Mutating a minibinder against adenosylcobinamide kinase

The starting design was a 65-residue minibinder that sat against adenosylcobinamide kinase from Chloroflexota with its first helix across the target's beta sheet and its third strand paired along the sheet's edge. All structures and all changes in binding described here were computed, and none was checked by experiment.

Target sequence: MPSNITLITGGIRSGKSDFAEQLMPTGNEQVLYIATGTANDNEMDLRIQRHQARRPGHWITLEESLNIVNSLKTELTGENCPKHILLDSLDGWISNVVLTYETLSYIDIEQKVVSEVEQLISICHQSTSAITIVSSEVGLSLVSSNKLGRYFQDLLGIANQRIATAADKVYLIVSGLPVKIKSVNCPE

Starting binder sequence: HFSPEELAEFEAFAAEALDELAKQGILSLEDVVADEVYEDENGRPMYDITLKDGTIYEVDLVPQQ

Predicted complex (target, then binder):
């Protein structure tokens, strides 16, 4: 009975990562923090600084820019599986995928993304762990008015939509305020 | 019952939430067939967005603390 996926999404610098951290346990419970990194050095530096400055030292940090499904399988099937996982971020992962596979057609990249997103959802549903995923809006690719930027926008939208549909809780940051959203299935 | 001023504020915030959902790629505005701001049984302001495929997104307009 899956009930354990939380999606947090909003615009760049909306405070969504801070809100995600506030949802994590405050005691000594283990949190697996998965840092996907970004395609550029500045975003990676910012994530390293956030890790060092604000996260409890007992959290386990896993830096995984590309193979998030395989890394999750390993951690969730291993001894002492963490009860709480924070994936930061889905948009960072999509950026890495687009750049890594830039020579493939859009359709081939989309198939990779959809397959991995569905596997991610499946792994989360099979787990007793609480998984929180941070993502971002699709329309902020101002530095990428080229082909790869369009790929990023389209692929992130697909990933956001599929995860939002599967998630038990969705928090959307609206004007700096987190609001809770629930999806209800079509009666037909 | 919401005052006219309260309803206007909730409707403005609901419009921002709808726009943000579209920016996230979670829904497309062209798929929206109905939306409504209303008061639930506990007096909370709610916002429902209904899509062509019958999916309904229910937004709690009271922000999280």
């Amino acid at each position: 009975m899956p009930s354990n996926i939380t999606l947090i999404t909003g615009g760049i610098r909306s405070g969504k990562s801070d809100f995600a951290e506030q949802l994590m346990p405050t005691g000594n419970e283990q949190v697996l923090y998965i840092a996907t990194g970004t395609a550029n050095d500045n975003e990676m530096d910012l994530r390293i600084q956030r890790h060092q400055a604000r996260r409890p030292g007992h959290w386990i940090t896993l830096e995984e820019s590309l193979n998030i499904v395989n890394s999750l399988k390993t951690e969730l099937t291993g001894e002492n599986c963490p009860k709480h996982i924070l994936l930061d971020s889905l948009d960072g992962w999509i950026s890495n995928v687009v750049l890594t596979y830039e020579t493939l057609s859009y359709i081939d990249i989309e198939q990779k993304v959809v397959s991995e997103v569905e596997q991610l959802i499946s792994i989360c549903h099979q787990s007793t762990s609480a998984i929180t995923i941070v993502s971002s809006e699709v329309g902020l690719s101002l530095v990428s008015s080229n082909k790869l930027g369009r790929y990023f926008q389209d692929l992130l939208g697909i990933a956001n939509q599929r995860i939002a549909t599967a998630a038990d809780k969705v928090y959307l940051i609206v004007s700096g305020l987190p609001v809770k959203i629930k999806s209800v299935n079509c009666p037909e | 019952h919401f005052s006219p001023e309260e309803l206007a504020e909730f409707e403005a915030f609901a419009a921002e939430a709808l726009d943000e959902l579209a920016k996230q790629g979670i829904l497309s505005l062209e798929d929206v067939v109905a939306d409504e701001v209303y008061e639930d049984e506990n007096g909370r302001p709610m916002y429902d967005i209904t899509l062509k495929d019958g999916t309904i997104y229910e937004v709690d307009l009271v922000p999280q603390q």

On the binder's helix, F13 and L21 covered a hydrophobic patch made of target L172, V174, L177, V179 and I181, while E20, K23 and Q24 lay near target E137 and V138. Binder I56, E58 and D60 formed backbone hydrogen bonds with target V184, K182 and K180, and binder Q64 extended the pairing to target P178. Each round mutated the best binder so far, called the parent.

Round 1 combined A to V at position 17, K to N at position 23, G to Y at position 54 and Y to E at position 57. The variant was predicted to bind worse. It took a different pose, in which V17 reached target V174 and L177, but Y54 only grazed target S183. N23 lost the backbone bond to target V138, and E57 gave up the tyrosine's packing against target I181 and S183, plausibly because a carboxylate is a poor cover for isoleucine.

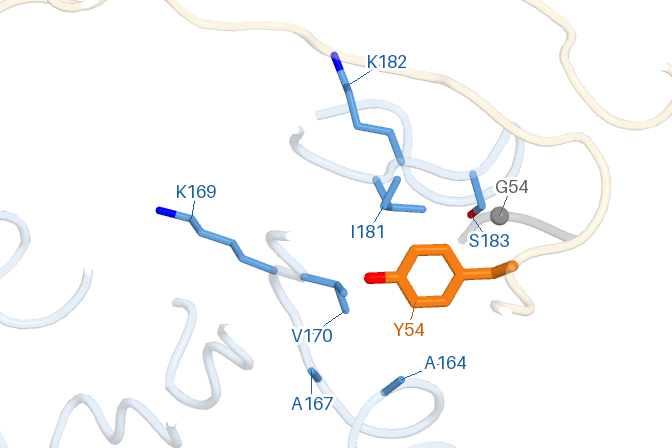
G to Y at position 54 near target I181, K182 and S183, with the old binder laid onto the new pose, the old side chain in gray, the new in orange and target residues in blue. Dashes in these pictures mark polar contacts in a single prediction; some don't hold up in repeat predictions, and the text doesn't count them.

Round 2 changed E to Y at position 16, K to H at position 23, E to F at position 58 and Q to E at position 64. Computed binding went down sharply. No reliable placement emerged, so the new contacts were unknown. In the parent, E16 had hydrogen-bonded to target S175, E58 had rested on target V184, and Q64 had lain against target F19, Y171 and P178.

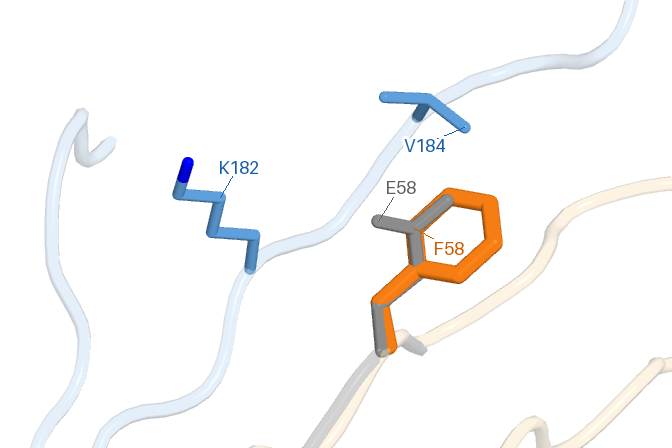
E to F at position 58, with target K182 and V184.

Round 3 made one mutation, Q to I at position 24. It was predicted to be beneficial, and the variant became the parent. Glutamine had hydrogen-bonded to target T9 and the backbone of target E137. Isoleucine gave up those bonds, kept the backbone bond to target N160, and nestled among target T9, E137, N160 and L172. A partly buried amide must repay the cost of shedding water, so a nonpolar side chain of suitable shape may have filled this site more cheaply.

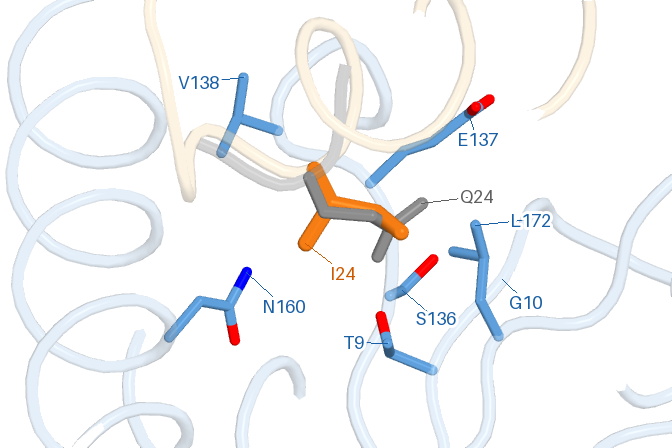
Q to I at position 24, among target T9, E137, N160 and L172.

Round 4 introduced A to E at position 17, E to A at position 20, L to A at position 21 and E to Q at position 58. The calculation strongly disfavored the set and could not place the binder with confidence. In the parent, E20 and L21 both lay on target L172, and E20 bonded to the backbone of target G11. Trimming both while adding a charge beside target L172 and V174 probably undermined the helix's hydrophobic face.

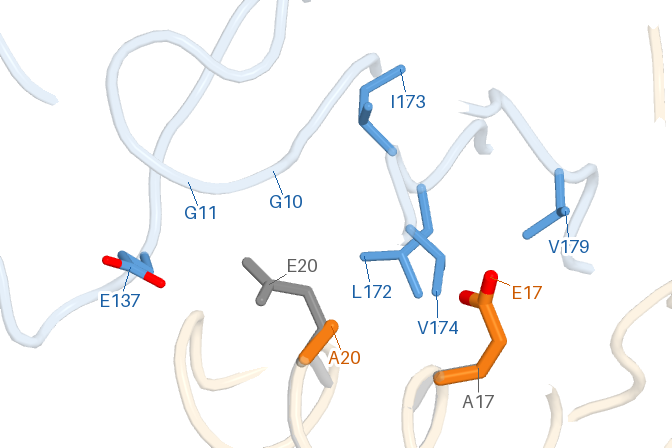
E to A at position 20 and A to E at position 17 near target G11, L172 and V174, with the variant laid onto the parent's pose.

Round 5 tried I to L at position 24, I to Y at position 56, Y to H at position 57 and E to D at position 58. This design was predicted to bind much worse. L24 stayed against target T9 and E137 but no longer packed against target L172. Along the strand, Y56 met target C186 but lost the backbone bond to target V184, H57 only skimmed target I181, and D58 kept its backbone bond without reaching target V184. Binder L21 also came off target I181, suggesting that helix and strand had both loosened.

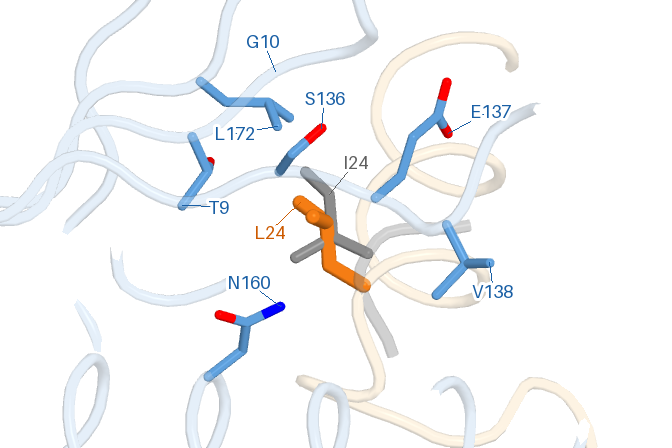
I to L at position 24, with target T9, S136, E137 and L172.

Round 6 brought together A to V at position 17, D to A at position 19, K to R at position 23 and V to I at position 62. Computed binding went up, and all four mutations joined I24 in the new parent. Where K23 had made a backbone bond to target V138, R23 formed a salt bridge with target E137, and binder E20 no longer sat close to that like charge. V17 lightly brushed the hydrophobic patch, while A19 and I62 had no lasting contact. Elsewhere, binder T55 and Y57 gained hydrogen bonds to target N185 and T165, although F13 and I24 each lost some packing. Better charge pairing was a plausible cause, but no mutation was tested alone.

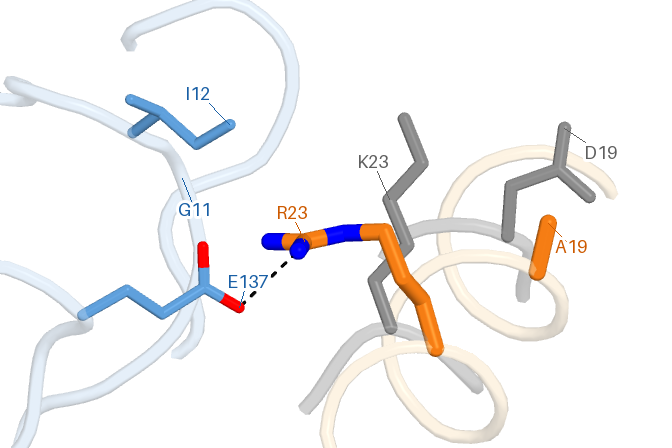
K to R at position 23 and D to A at position 19, with target G11, I12 and E137.

Round 7 changed F to L at position 13, V to A at position 17, R to K at position 23 and I to V at position 24. Together they were predicted to be highly deleterious. L13 still lay on target V174 and V179, and V24 on target T9 and G10. K23, however, returned to the backbone bond with target V138 and made no salt bridge, while binder E20 again approached target E137. Poorer electrostatics may therefore have contributed.

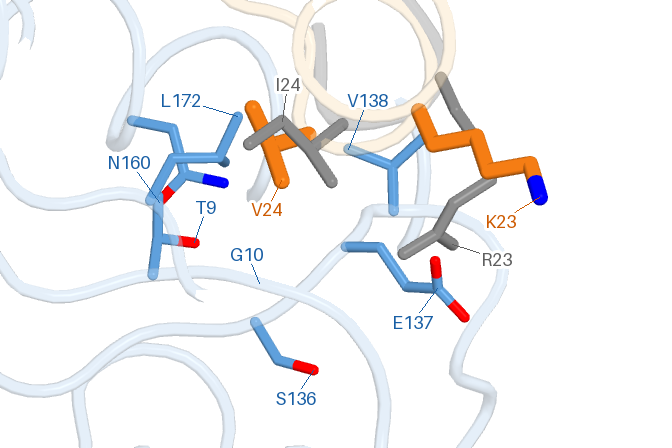
I to V at position 24 and R to K at position 23, with target T9, E137, V138 and N160.

Round 8 tested F to L at position 13 by itself, and computed binding went down steeply. The phenyl ring had covered target V174 and V179, whereas leucine held no stable contact here. Leucine had reached those valines in round 7, so the smaller side chain seemed able to touch the patch, but less dependably than the ring.

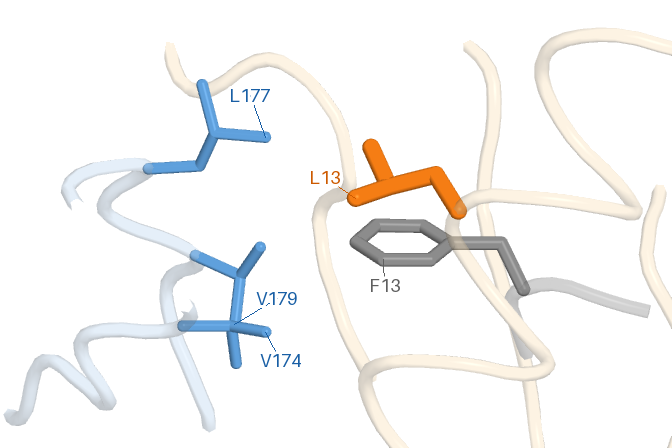
F to L at position 13, with target V174, L177 and V179.

Round 9 combined I to Q at position 24, G to P at position 25, G to L at position 54 and Y to L at position 57. The result was heavily disfavored by the calculation. Q24 recovered its hydrogen bonds to target T9 and E137, and P25 met target V138 and G157, but L54 found no partner. L57 shifted to target V184, abandoning the tyrosine's contacts with target T165, I181 and S183. Binder T55 and I56 also lost their hydrogen bonds, so a frayed strand pairing may have outweighed the added contacts.

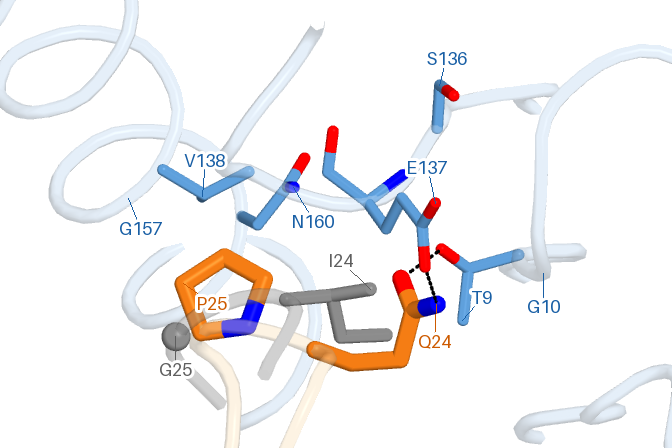
I to Q at position 24 and G to P at position 25, with target T9, E137, V138 and G157.

Round 10 introduced E to R at position 20, I to T at position 24, I to M at position 56 and D to E at position 60. The variant was predicted to bind far worse. R20 formed a salt bridge with target E137 but lacked the glutamate's bond to target G11, and T24 put a smaller, polar group against target T9. M56 and E60 preserved the backbone pairing, though binder T55 and Y57 lost their hydrogen bonds. A new salt bridge was evidently not enough to offset the other changes.

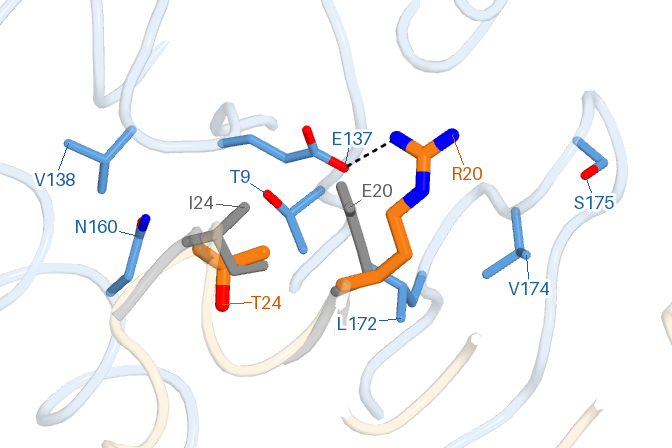
I to T at position 24 and E to R at position 20, with target T9, E137, N160 and L172.

Round 11 tried F to I at position 13, R to K at position 23, I to V at position 26 and Q to F at position 64. Computed binding fell a long way, and the binder's position became uncertain. The mutations removed the ring over target V174 and the arginine paired with target E137, shortened the side chain on target N160 and A164, and replaced the glutamine beside target F19 and Y171. Any of these could have mattered.

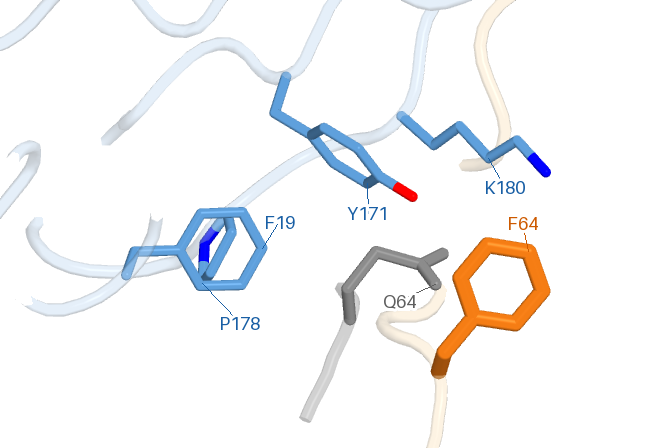
Q to F at position 64 near target F19, Y171, P178 and K180, with the variant laid onto the parent's pose.

Round 12 changed only E to Y at position 20, which was predicted to be strongly deleterious. No trustworthy complex was obtained. Glutamate had fitted against target G10, L172 and V174 while hydrogen-bonding to the backbone of target G11, and a bulky, rigid ring probably could not reproduce that arrangement.

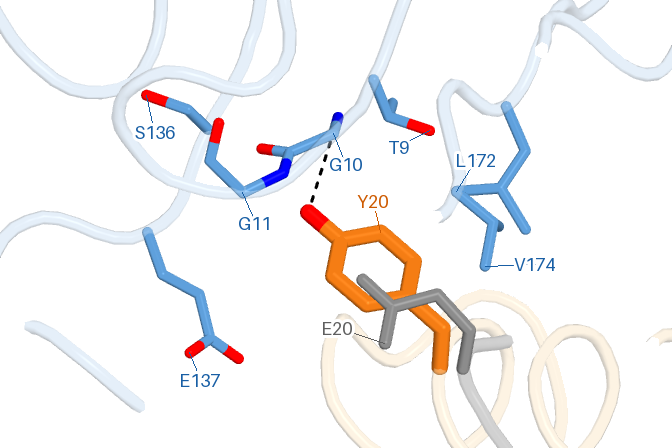
E to Y at position 20, with target G10, G11, E137 and L172.

Round 13 combined V to N at position 17, E to W at position 58, D to W at position 60 and Q to V at position 64. The calculation disfavored this variant by a wide margin and left its pose unresolved. In the parent, V17 faced hydrophobic residues, an unpromising setting for an amide. E58, D60 and Q64 paired with the target's backbone, and although such bonds do not require a particular side chain, the replacements may have disturbed the fit around them.

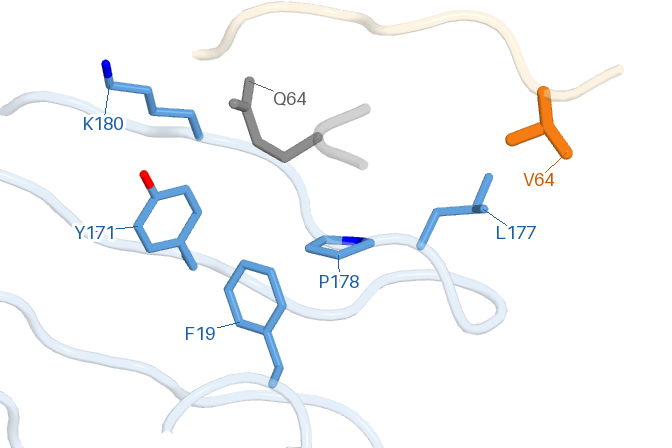
Q to V at position 64 near target F19, Y171 and P178, with the variant laid onto the parent's pose.

Round 14 made the mutations V to M at position 17, I to H at position 26, Y to D at position 57 and P to V at position 63. Predicted binding was much worse, with no dependable model of the complex. I26 had leaned on target N160 and A164, Y57 on target I181 and S183, and P63 on target L177. Histidine and aspartate may have been too polar to replace that packing.

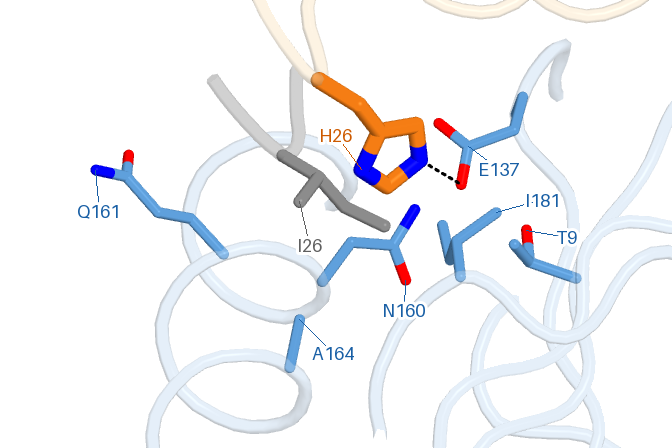
I to H at position 26, with target N160, Q161 and A164.

Round 15 tested T to R at position 50. The mutation was predicted to be neutral and was not carried forward. This position lay on the binder's second strand, where neither side chain made a persistent contact with the target, which likely explained the tolerance.

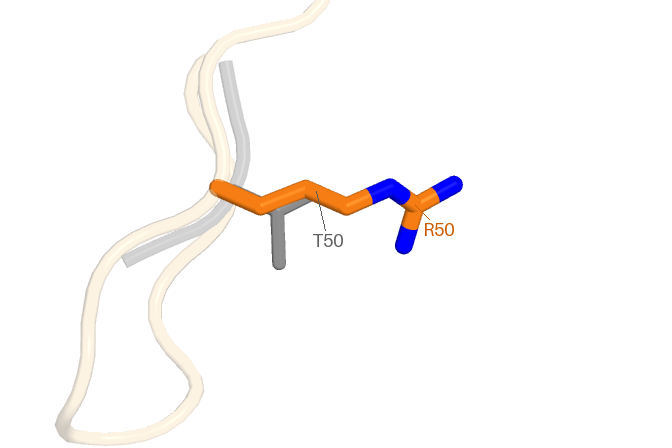
T to R at position 50, with no target residue close enough to be drawn.

Round 16 changed E to F at position 20, and computed binding went down greatly. The ring settled against target T9, G10, E137 and L172 but could not hydrogen-bond to target G11. Together with the tyrosine result, this suggested that aromatic packing was a poor substitute for a carboxylate beside the target's glycine loop.

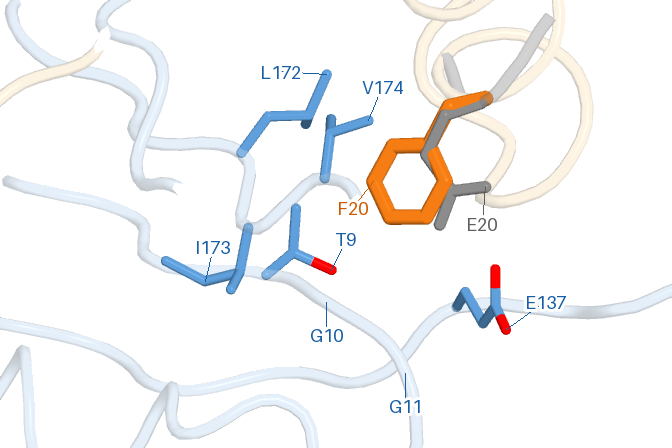
E to F at position 20, with target T9, G10, G11 and L172.

Round 17 tried V to A at position 59. Computed binding stayed about the same, and the parent was kept. Valine had pressed against target I181, whereas alanine only brushed target V179, K180 and I181, and binder E16 gained contact with target V174. Either the valine's packing contributed little or the new contact made up for it.

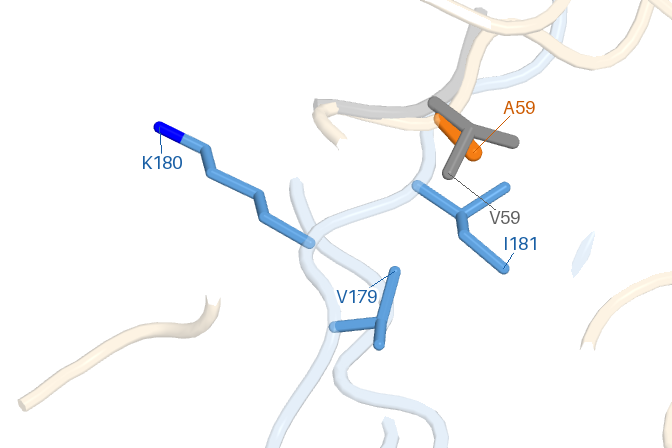
V to A at position 59, with target V179, K180 and I181.

Round 18 changed L to F at position 21. The variant was predicted to bind much worse. Both side chains lay against target L172 and I181, so the contacts did not explain the difference. The larger, flatter ring may simply have fitted the space poorly.

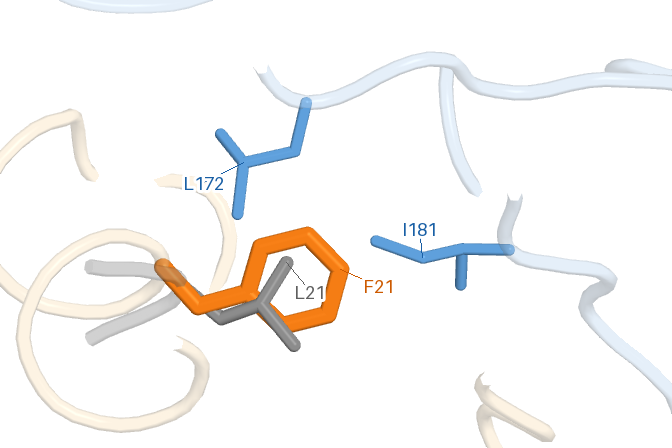
L to F at position 21, with target L172 and I181.

The best design overall was the parent made in round 6, which was predicted to bind far better than the start. It carried A to V at position 17, D to A at position 19, K to R at position 23, Q to I at position 24 and V to I at position 62.

Final binder sequence: HFSPEELAEFEAFAAEVLAELARIGILSLEDVVADEVYEDENGRPMYDITLKDGTIYEVDLIPQQ

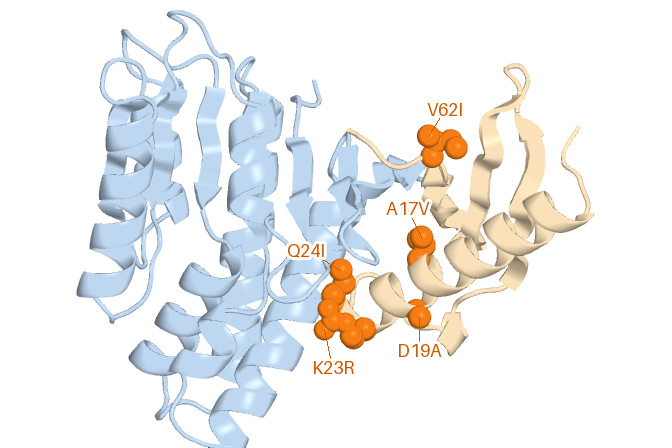
The whole final complex, with the target in pale blue, the binder in pale orange and the side chains that differ from the start as orange spheres.

The predictions favored a binder helix with closely fitted side chains: phenylalanine at position 13 over target V174 and V179, glutamate at position 20 bonded to target G11, leucine at position 21 on target L172 and I181, and isoleucine at position 24 beside target T9 and G10. Single mutations supported each of these choices. Arginine at position 23, paired with target E137, was favored as part of a group.

The favored design also kept backbone pairing through binder positions 56, 58, 60 and 64, with isoleucine at position 26 on target A164, tyrosine at position 57 spanning target T165 and I181, and glutamine at position 64 against target F19 and Y171. Evidence for these side chains was weaker, since they changed only in combinations. Binder position 50 tolerated arginine, and position 59 tolerated alanine. The calculations argued most clearly against shrinking binder F13 to leucine or placing aromatic rings at positions 20 and 21, and more tentatively against polar groups on the hydrophobic face or added contacts that came at the expense of strand pairing.